Designing a minibinder against trans-2-decenoyl-ACP isomerase

The starting design was an 82-residue minibinder against bacterial trans-2-decenoyl-[acyl-carrier-protein] isomerase. All structures and binding changes here were computed, and none was confirmed by measurement.

Target: MMDQVDIFLPHNGGTKGLGFIQGSKIVDPEEWFFKAHFYQDPVWPGSLGLEAFLQLLRYAALSYWPQYTETHRFEPIAVGLEHTWAYRGQVIPSNKKVVVDCSIVKKEESPHPLLLGSGFLRVDGTPIYEMTNFGLRLVPNS

Starting design: ELSPEELRFLLDLLLFFLYIARALGVKRISPKSIDFILNEFPKAPSDATFTFTITKGGDDSLDINVKVRRRFRRRFRRRRRR

Predicted starting complex, target first:
């Protein structure tokens, strides 16, 4: 989803000094989802922006907890926790670049590794999403 | 009655939750969650804050609890001064 991770400060930075990660993607007006979503009103699906944020969290979690890669899997999103998404705008084909950042706001390893992040999605510099307390949990493989 | 923008936003959000349901191995989103989403999310497509909790239900379904708050916008421009 994201083209690259531009910044990763695993142990400092961010709003709580617990870590910071930023990724980016170039907007391609020929992407399949502009054609499918929707004819004559092409916009980037909001769910792709939320998934991009979760991808940054997964990247950070694997850096923090590499010892679990063989025995655990990610929940797609942390179940049972509140996630907050402020929606203010859309990404359209004439835009050039999406930048997503995540400040790590909580790390817990017990009983299962849990990572919470908060941050923004910006399109061409304008913040259009704010994610608050989005979480991922590593759970044991069955 | 849904505007095109409201319909687009609703479909996008339902697809996200269906992705989550599939990834968790559950068979469906609970009917109460679907009814709530259909009634609440279309009303705030352009400037809203969504707080949601996702849990597994007892009948192999996904329960989604959502609170939606519209952000109060200033609706008037500042007057120009000479």
């Amino acid at each position: 989803m994201m083209d690259q991770v531009d910044i990763f400060l695993p142990h400092n930075g961010g709003t709580k000094g617990l870590g910071f990660i930023q990724g980016s993607k170039i907007v391609d007006p020929e992407e399949w989802f502009f054609k499918a979503h929707f004819y004559q009103d092409p916009v980037w699906p909001g769910s792709l922006g939320l998934e991009a944020f979760l991808q940054l969290l997964r990247y950070a979690a694997l850096s923090y907890w590499p010892q679990y890669t063989e025995t655990h899997r990610f929940e797609p999103i942390a179940v049972g926790l509140e996630h907050t998404w402020a929606y203010r705008g859309q990404v359209i084909p004439s835009n050039k670049k999406v930048v997503v950042d995540c400040s790590i706001v909580k790390k817990e390893e017990s009983p299962h590794p849990l990572l919470l992040g908060s941050g923004f999605l910006r399109v061409d510099g304008t913040p259009i999403y704010e994610m608050t307390n989005f979480g991922l949990r590593l759970v044991p493989n069955s | 009655e849904l505007s095109p923008e409201e319909l687009r936003f609703l479909l996008d959000l339902l697809l996200f939750f269906l992705y989550i349901a599939r990834a968790l191995g559950v068979k469906r989103i609970s009917p109460k969650s679907i009814d709530f989403i259909l009634n609440e999310f279309p009303k705030a497509p352009s400037d809203a804050t969504f707080t949601f909790t996702i849990t597994k239900g007892g009948d192999d379904s996904l329960d989604i609890n959502v609170k939606v708050r519209r952000r109060f916008r200033r609706r008037f421009r500042r007057r120009r001064r000479r």

The binder's first helix lay across the target, with R8 pairing with target D41, D12 hydrogen bonding to target G46 and S47, and F16 resting on target S47 and L50. Its first strand ran alongside target G80 to Y87, joined backbone to backbone, with binder F52 against target I77, H83 and F134. A script chose the swaps, each time starting from the best design so far, called the working design. Swap positions always refer to the binder.

1. F to L at position 9 and F to I at position 52 were predicted to perform worse than the starting design. L9 still met target W85 and Y87. I52 kept the backbone pairing with target H83 but lost the side-chain contacts with I77, H83 and F134, suggesting that a shorter, branched residue underfilled this pocket.

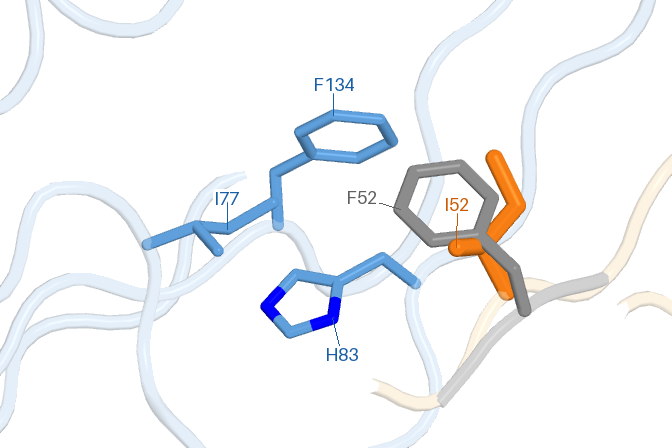
F to I at position 52 beside target I77, H83 and F134, with the old side chain gray, the new one orange and target residues blue. Here and below, any dashes link polar atoms that lie close in one sampled model; the description keeps to bonds found in a majority of the models.

2. With Y to L at position 19 and F to M at position 50, predicted binding was on par with the working design. Y19 had only grazed target E51, so L19 gave up little by making no lasting contact. M50 kept both the backbone bond and the side-chain contact with target W85, so a ring seemed dispensable there.

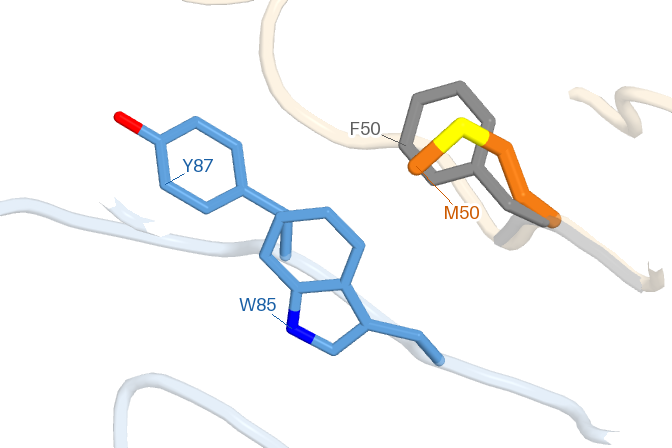
F to M at position 50, with target W85 and Y87.

3. Predicted affinity fell after D to L at position 12, Y to R at 19, A to S at 23 and L to Y at 24. Leucine could not reproduce D12's hydrogen bonds to target G46 and S47, a plausible cost, though not an isolated one. R19 only brushed the target, S23 stayed on target P76, and Y24 added a hydrogen bond to the backbone of target I77.

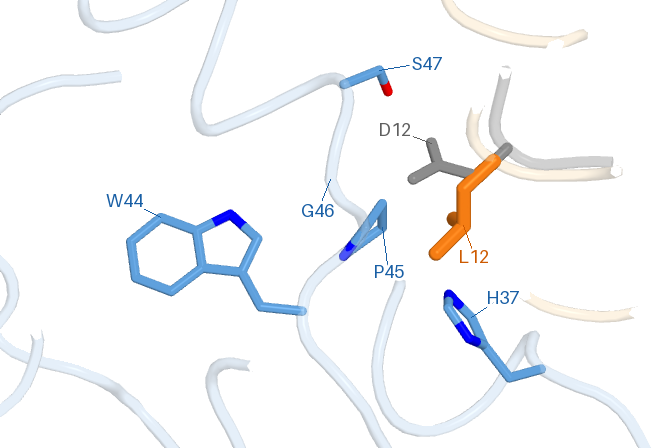
D to L at position 12, with target H37 and W44 through S47.

4. A to S at position 48 and R to F at position 80 were predicted to make a better binder. S48 kept alanine's backbone bonds to target Y87 and R88, and F80 only skimmed target P127, which explained little. Elsewhere, binder K67 gained a salt bridge to target E82. Both swaps entered the working design.

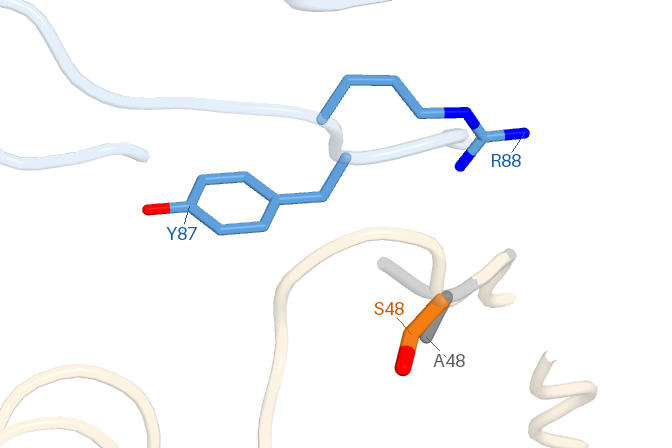
A to S at position 48, with target Y87 and R88.

5. With D to T at position 47 and R to K at position 77, binding was likely to be poorer. In the working design, D47 had a backbone bond to target Y87, which T47 only brushed, and the binder's K67 salt bridge also disappeared. Position 77 stayed clear of the target. A loosened strand end was one possible cause.

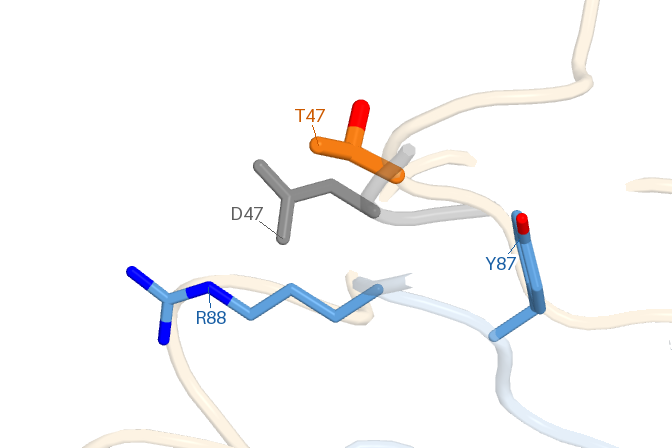
D to T at position 47, with target Y87 and R88.

6. R to F at position 8 and L to N at position 13 had no net effect on predicted binding. The binder shifted: F8 met target W32 instead of pairing with D41, and N13 traded contact with target W85 for a hydrogen bond to S47. New contacts, including binder F41 on target W85, may have offset the losses.

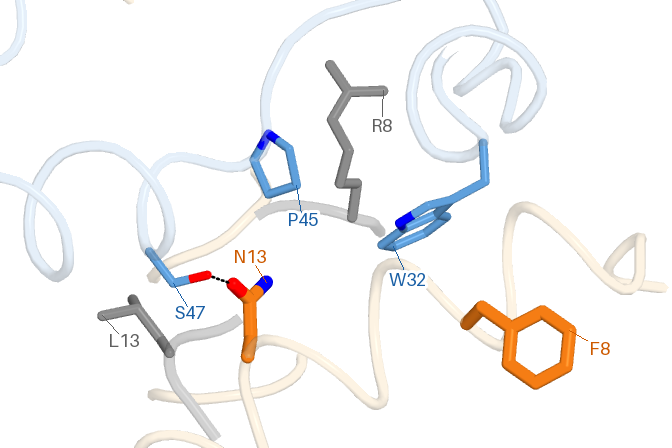
R to F at position 8 and L to N at 13, with target W32, P45 and S47 and the old binder laid onto the new pose.

7. R to N at position 8 and D to Y at position 12 performed about as well as the working design in the prediction. N8 gave up the salt bridge but hydrogen bonded to the backbone of target F38. Y12 lost aspartate's side-chain bonds, yet lay against target F38 and P45, with its backbone bonding to S47. Aromatic contact apparently could help replace polar contact here.

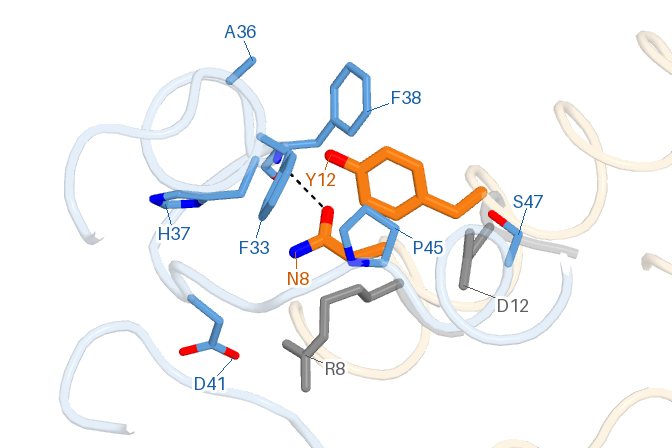
D to Y at position 12 and R to N at 8, near target H37, F38, D41, P45 and S47.

8. After D to L at position 12 and F to D at position 52, predicted binding was far worse. L12 again lost the hydrogen bonds. D52 bonded to target H83 and W85 but no longer reached I77 or F134, and the binder shifted, losing the backbone pairing of its S48 with target Y87. Putting a charge in a largely hydrophobic pocket was probably costly.

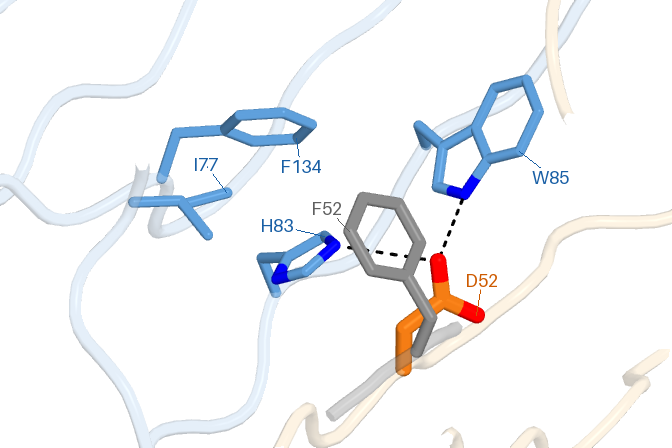
F to D at position 52, with target I77, H83, W85 and F134.

9. Predicted affinity improved with D to A at position 47 and F to V at position 50. V50 kept both kinds of contact with target W85, and valine's preference for strands may have helped. Binder Y19 also settled against target E51. The bond from position 47 to target Y87 and the K67 salt bridge both vanished, so those losses alone were unlikely to explain design 5. Both swaps were carried forward.

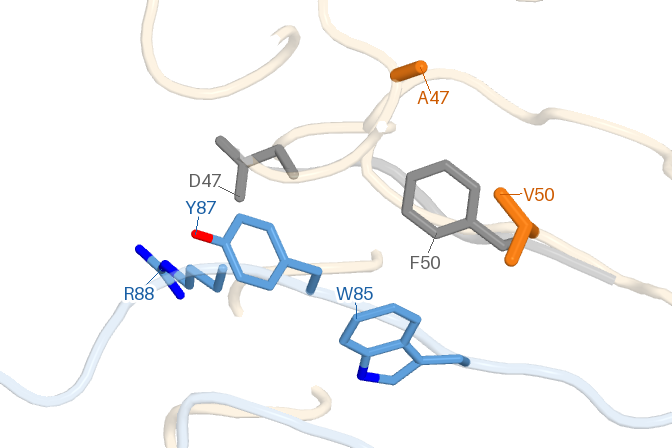
F to V at position 50 and D to A at 47, with target W85, Y87 and R88.

10. Y to W at position 19, P to G at 45, I to P at 54 and K to P at 56 were predicted to yield a better binder. W19 kept contact with target E51, without tyrosine's hydrogen bond, and its larger ring reached L54 and P76. P54 preserved the backbone bond to target G80, P56 made a new contact with target V79, and G45 stayed off the interface. The binder's K67 salt bridge returned. Broader nonpolar contact and a stiffer strand end were plausible reasons, and all four swaps were kept.

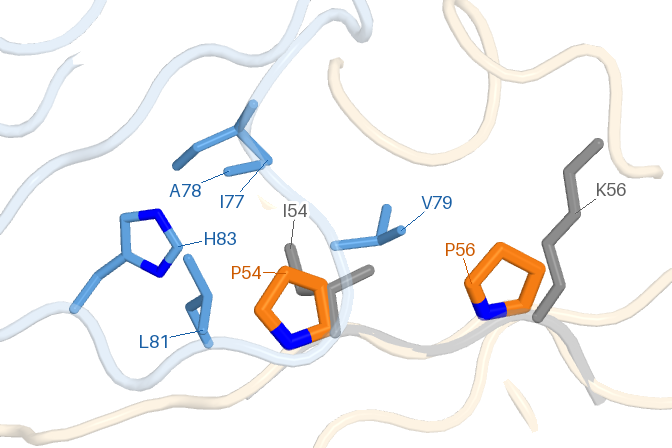
I to P at position 54 and K to P at 56, with target I77, A78, V79, L81 and H83.

11. With S to P at position 46 and T to V at position 53, binding was expected to be poorer. Position 46 had no lasting target contact either way, and V53 added target E82 to threonine's contacts with G80 and L81. Binder W19 slipped off target P76, but the local contacts did not explain the decline.

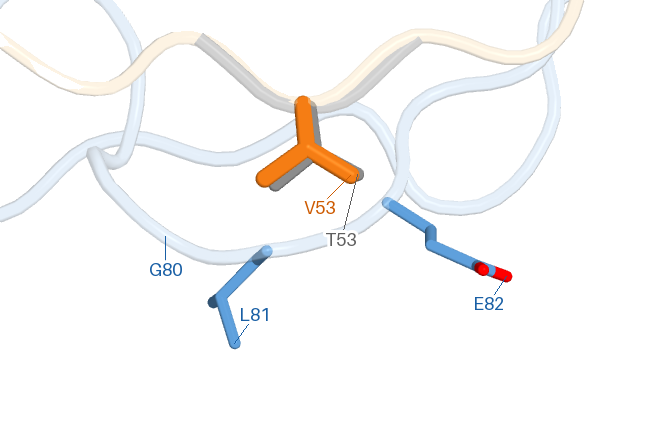
T to V at position 53, with target G80, L81 and E82.

12. R to N at position 8 and F to N at position 16 severely impaired predicted binding. The variant could not be placed reliably on the target. F16 had been nestled among target S47, L50, L54, I77 and F134, a mostly greasy patch ill suited to a small amide. Since N8 had been tolerated in design 7, albeit in another background, position 16 was the likelier cause.

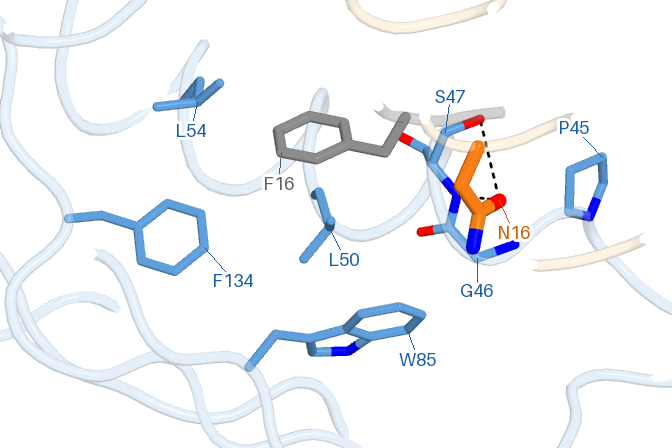
F to N at position 16, with target S47, L50, L54, F134 and their neighbors.

13. F to E at position 9 and L to I at position 11 were predicted to perform worse than the working design. I11 still touched target F38, but E9 kept only Y87 of the target's W85 and Y87 pair, and binder W19 left target P76. A carboxylate was probably a poor match for those aromatic rings.

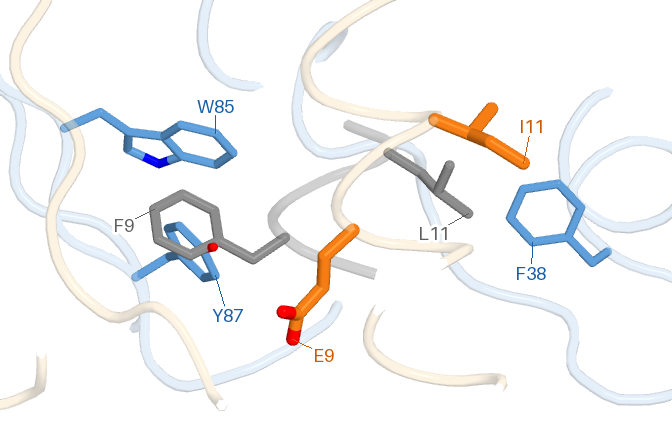
F to E at position 9 and L to I at 11, with target F38, W85 and Y87.

14. After P to K at position 54 and P to D at position 56, predicted binding was far worse. No trustworthy binding arrangement emerged. The prolines had sat at target G80 and V79, and more flexible, charged residues plausibly suited this nonpolar stretch poorly.

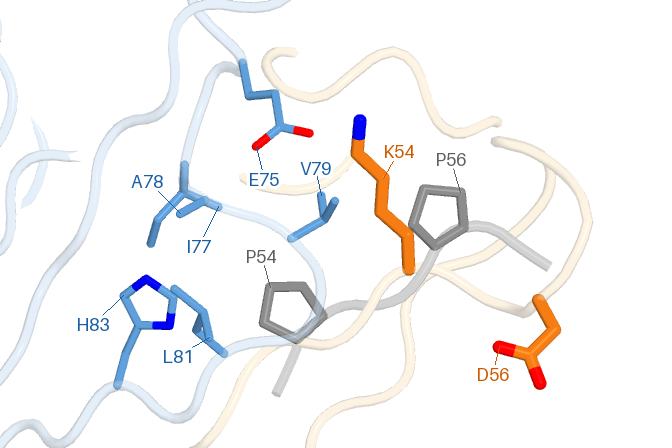
P to K at position 54 and P to D at 56, near target I77, V79 and L81, with the variant laid onto the earlier pose.

15. Predicted affinity dropped sharply with R to Q at position 8, L to H at 15, I to W at 20 and V to I at 50. Q8 lost the salt bridge to target D41, H15 made no lasting contact, and I50 kept the backbone bond to target W85. W20 still met target I77, but binder F16 lost target L54 and I77, and binder W19 lost target L54. The bulky W20 may have crowded its neighbors out.

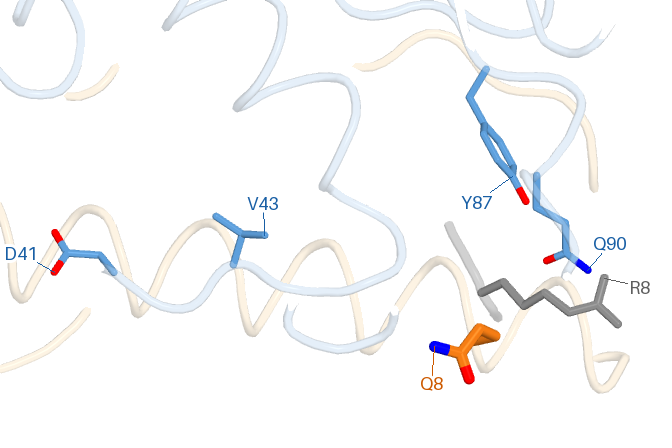
R to Q at position 8, with target D41, V43, Y87 and Q90.

16. L to F at position 11, F to W at 52, K to R at 67 and R to L at 71 were predicted to leave a far poorer binder. F11 added target H37, W52 added target W85, R67 kept the bridge to target E82, and L71 removed a like-charge pairing with target R88. However, binder W19 lost target E51 and L54, and binder T49 lost target A86. The larger rings may have pushed the binder out of its close fit.

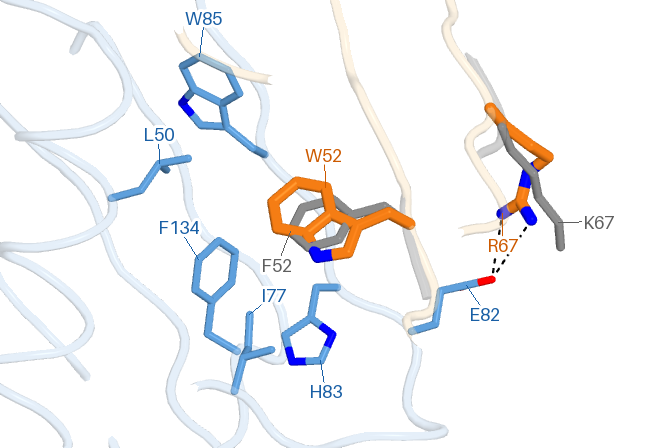
F to W at position 52 and K to R at 67, with target I77, E82, H83, W85 and F134.

17. With L to N at position 15, L to W at 24, S to Y at 48 and P to G at 54, binding was likely to be far poorer. N15 only grazed target S47, W24 added target E75, and Y48 leaned on target Y87 but lost the bond to R88. G54 still bonded to target G80. Binder F16 lost target I77, and the binder's T49 contact and K67 salt bridge disappeared. Added bulk or glycine's flexibility could have been responsible.

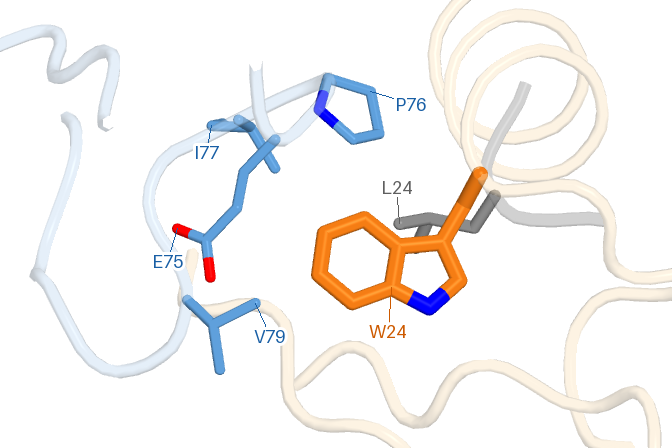
L to W at position 24, with target E75, P76, I77 and V79.

Design 10 was the best overall, combining the swaps from designs 4, 9 and 10. It had a confidently modelled interface and was predicted to bind far better than the start.

Final design: ELSPEELRFLLDLLLFFLWIARALGVKRISPKSIDFILNEFPKAGSASTVTFTPTPGGDDSLDINVKVRRRFRRRFRRRFRR

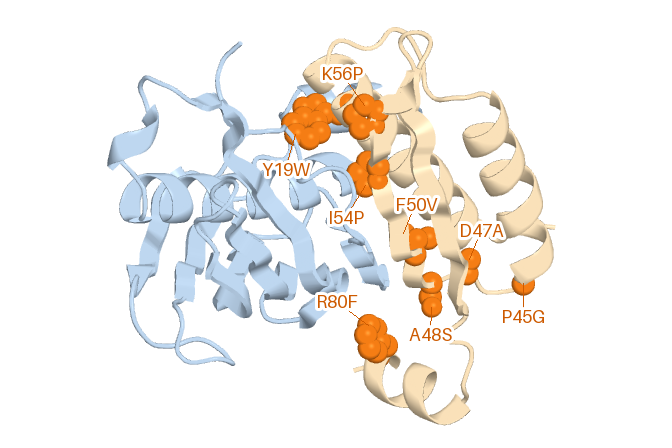
The final complex, with the target pale blue, the binder pale orange and side chains that differ from the start as orange spheres.

Because the swaps came in groups, the preferences at single positions remained inferences. The predictions favored a binder strand paired with target G80 to Y87, with valine at binder position 50 and prolines at 54 and 56. They favored phenylalanines at binder positions 16 and 52 in the hydrophobic patch around target I77 and F134, F9 against target W85 and Y87, and W19 spanning target E51, L54 and P76. Binder D12 suited the target backbone near G46, although a design with tyrosine there held level, and the salt bridge from binder R8 appeared replaceable.

The predictions argued against small polar or charged residues at binder positions 9, 16 and 52, leucine at 12, and giving up the prolines. Designs with tryptophan at 20, 24 or 52 also fared badly, so extra bulk looked unhelpful when it came at the expense of the contacts made by binder F16 and W19.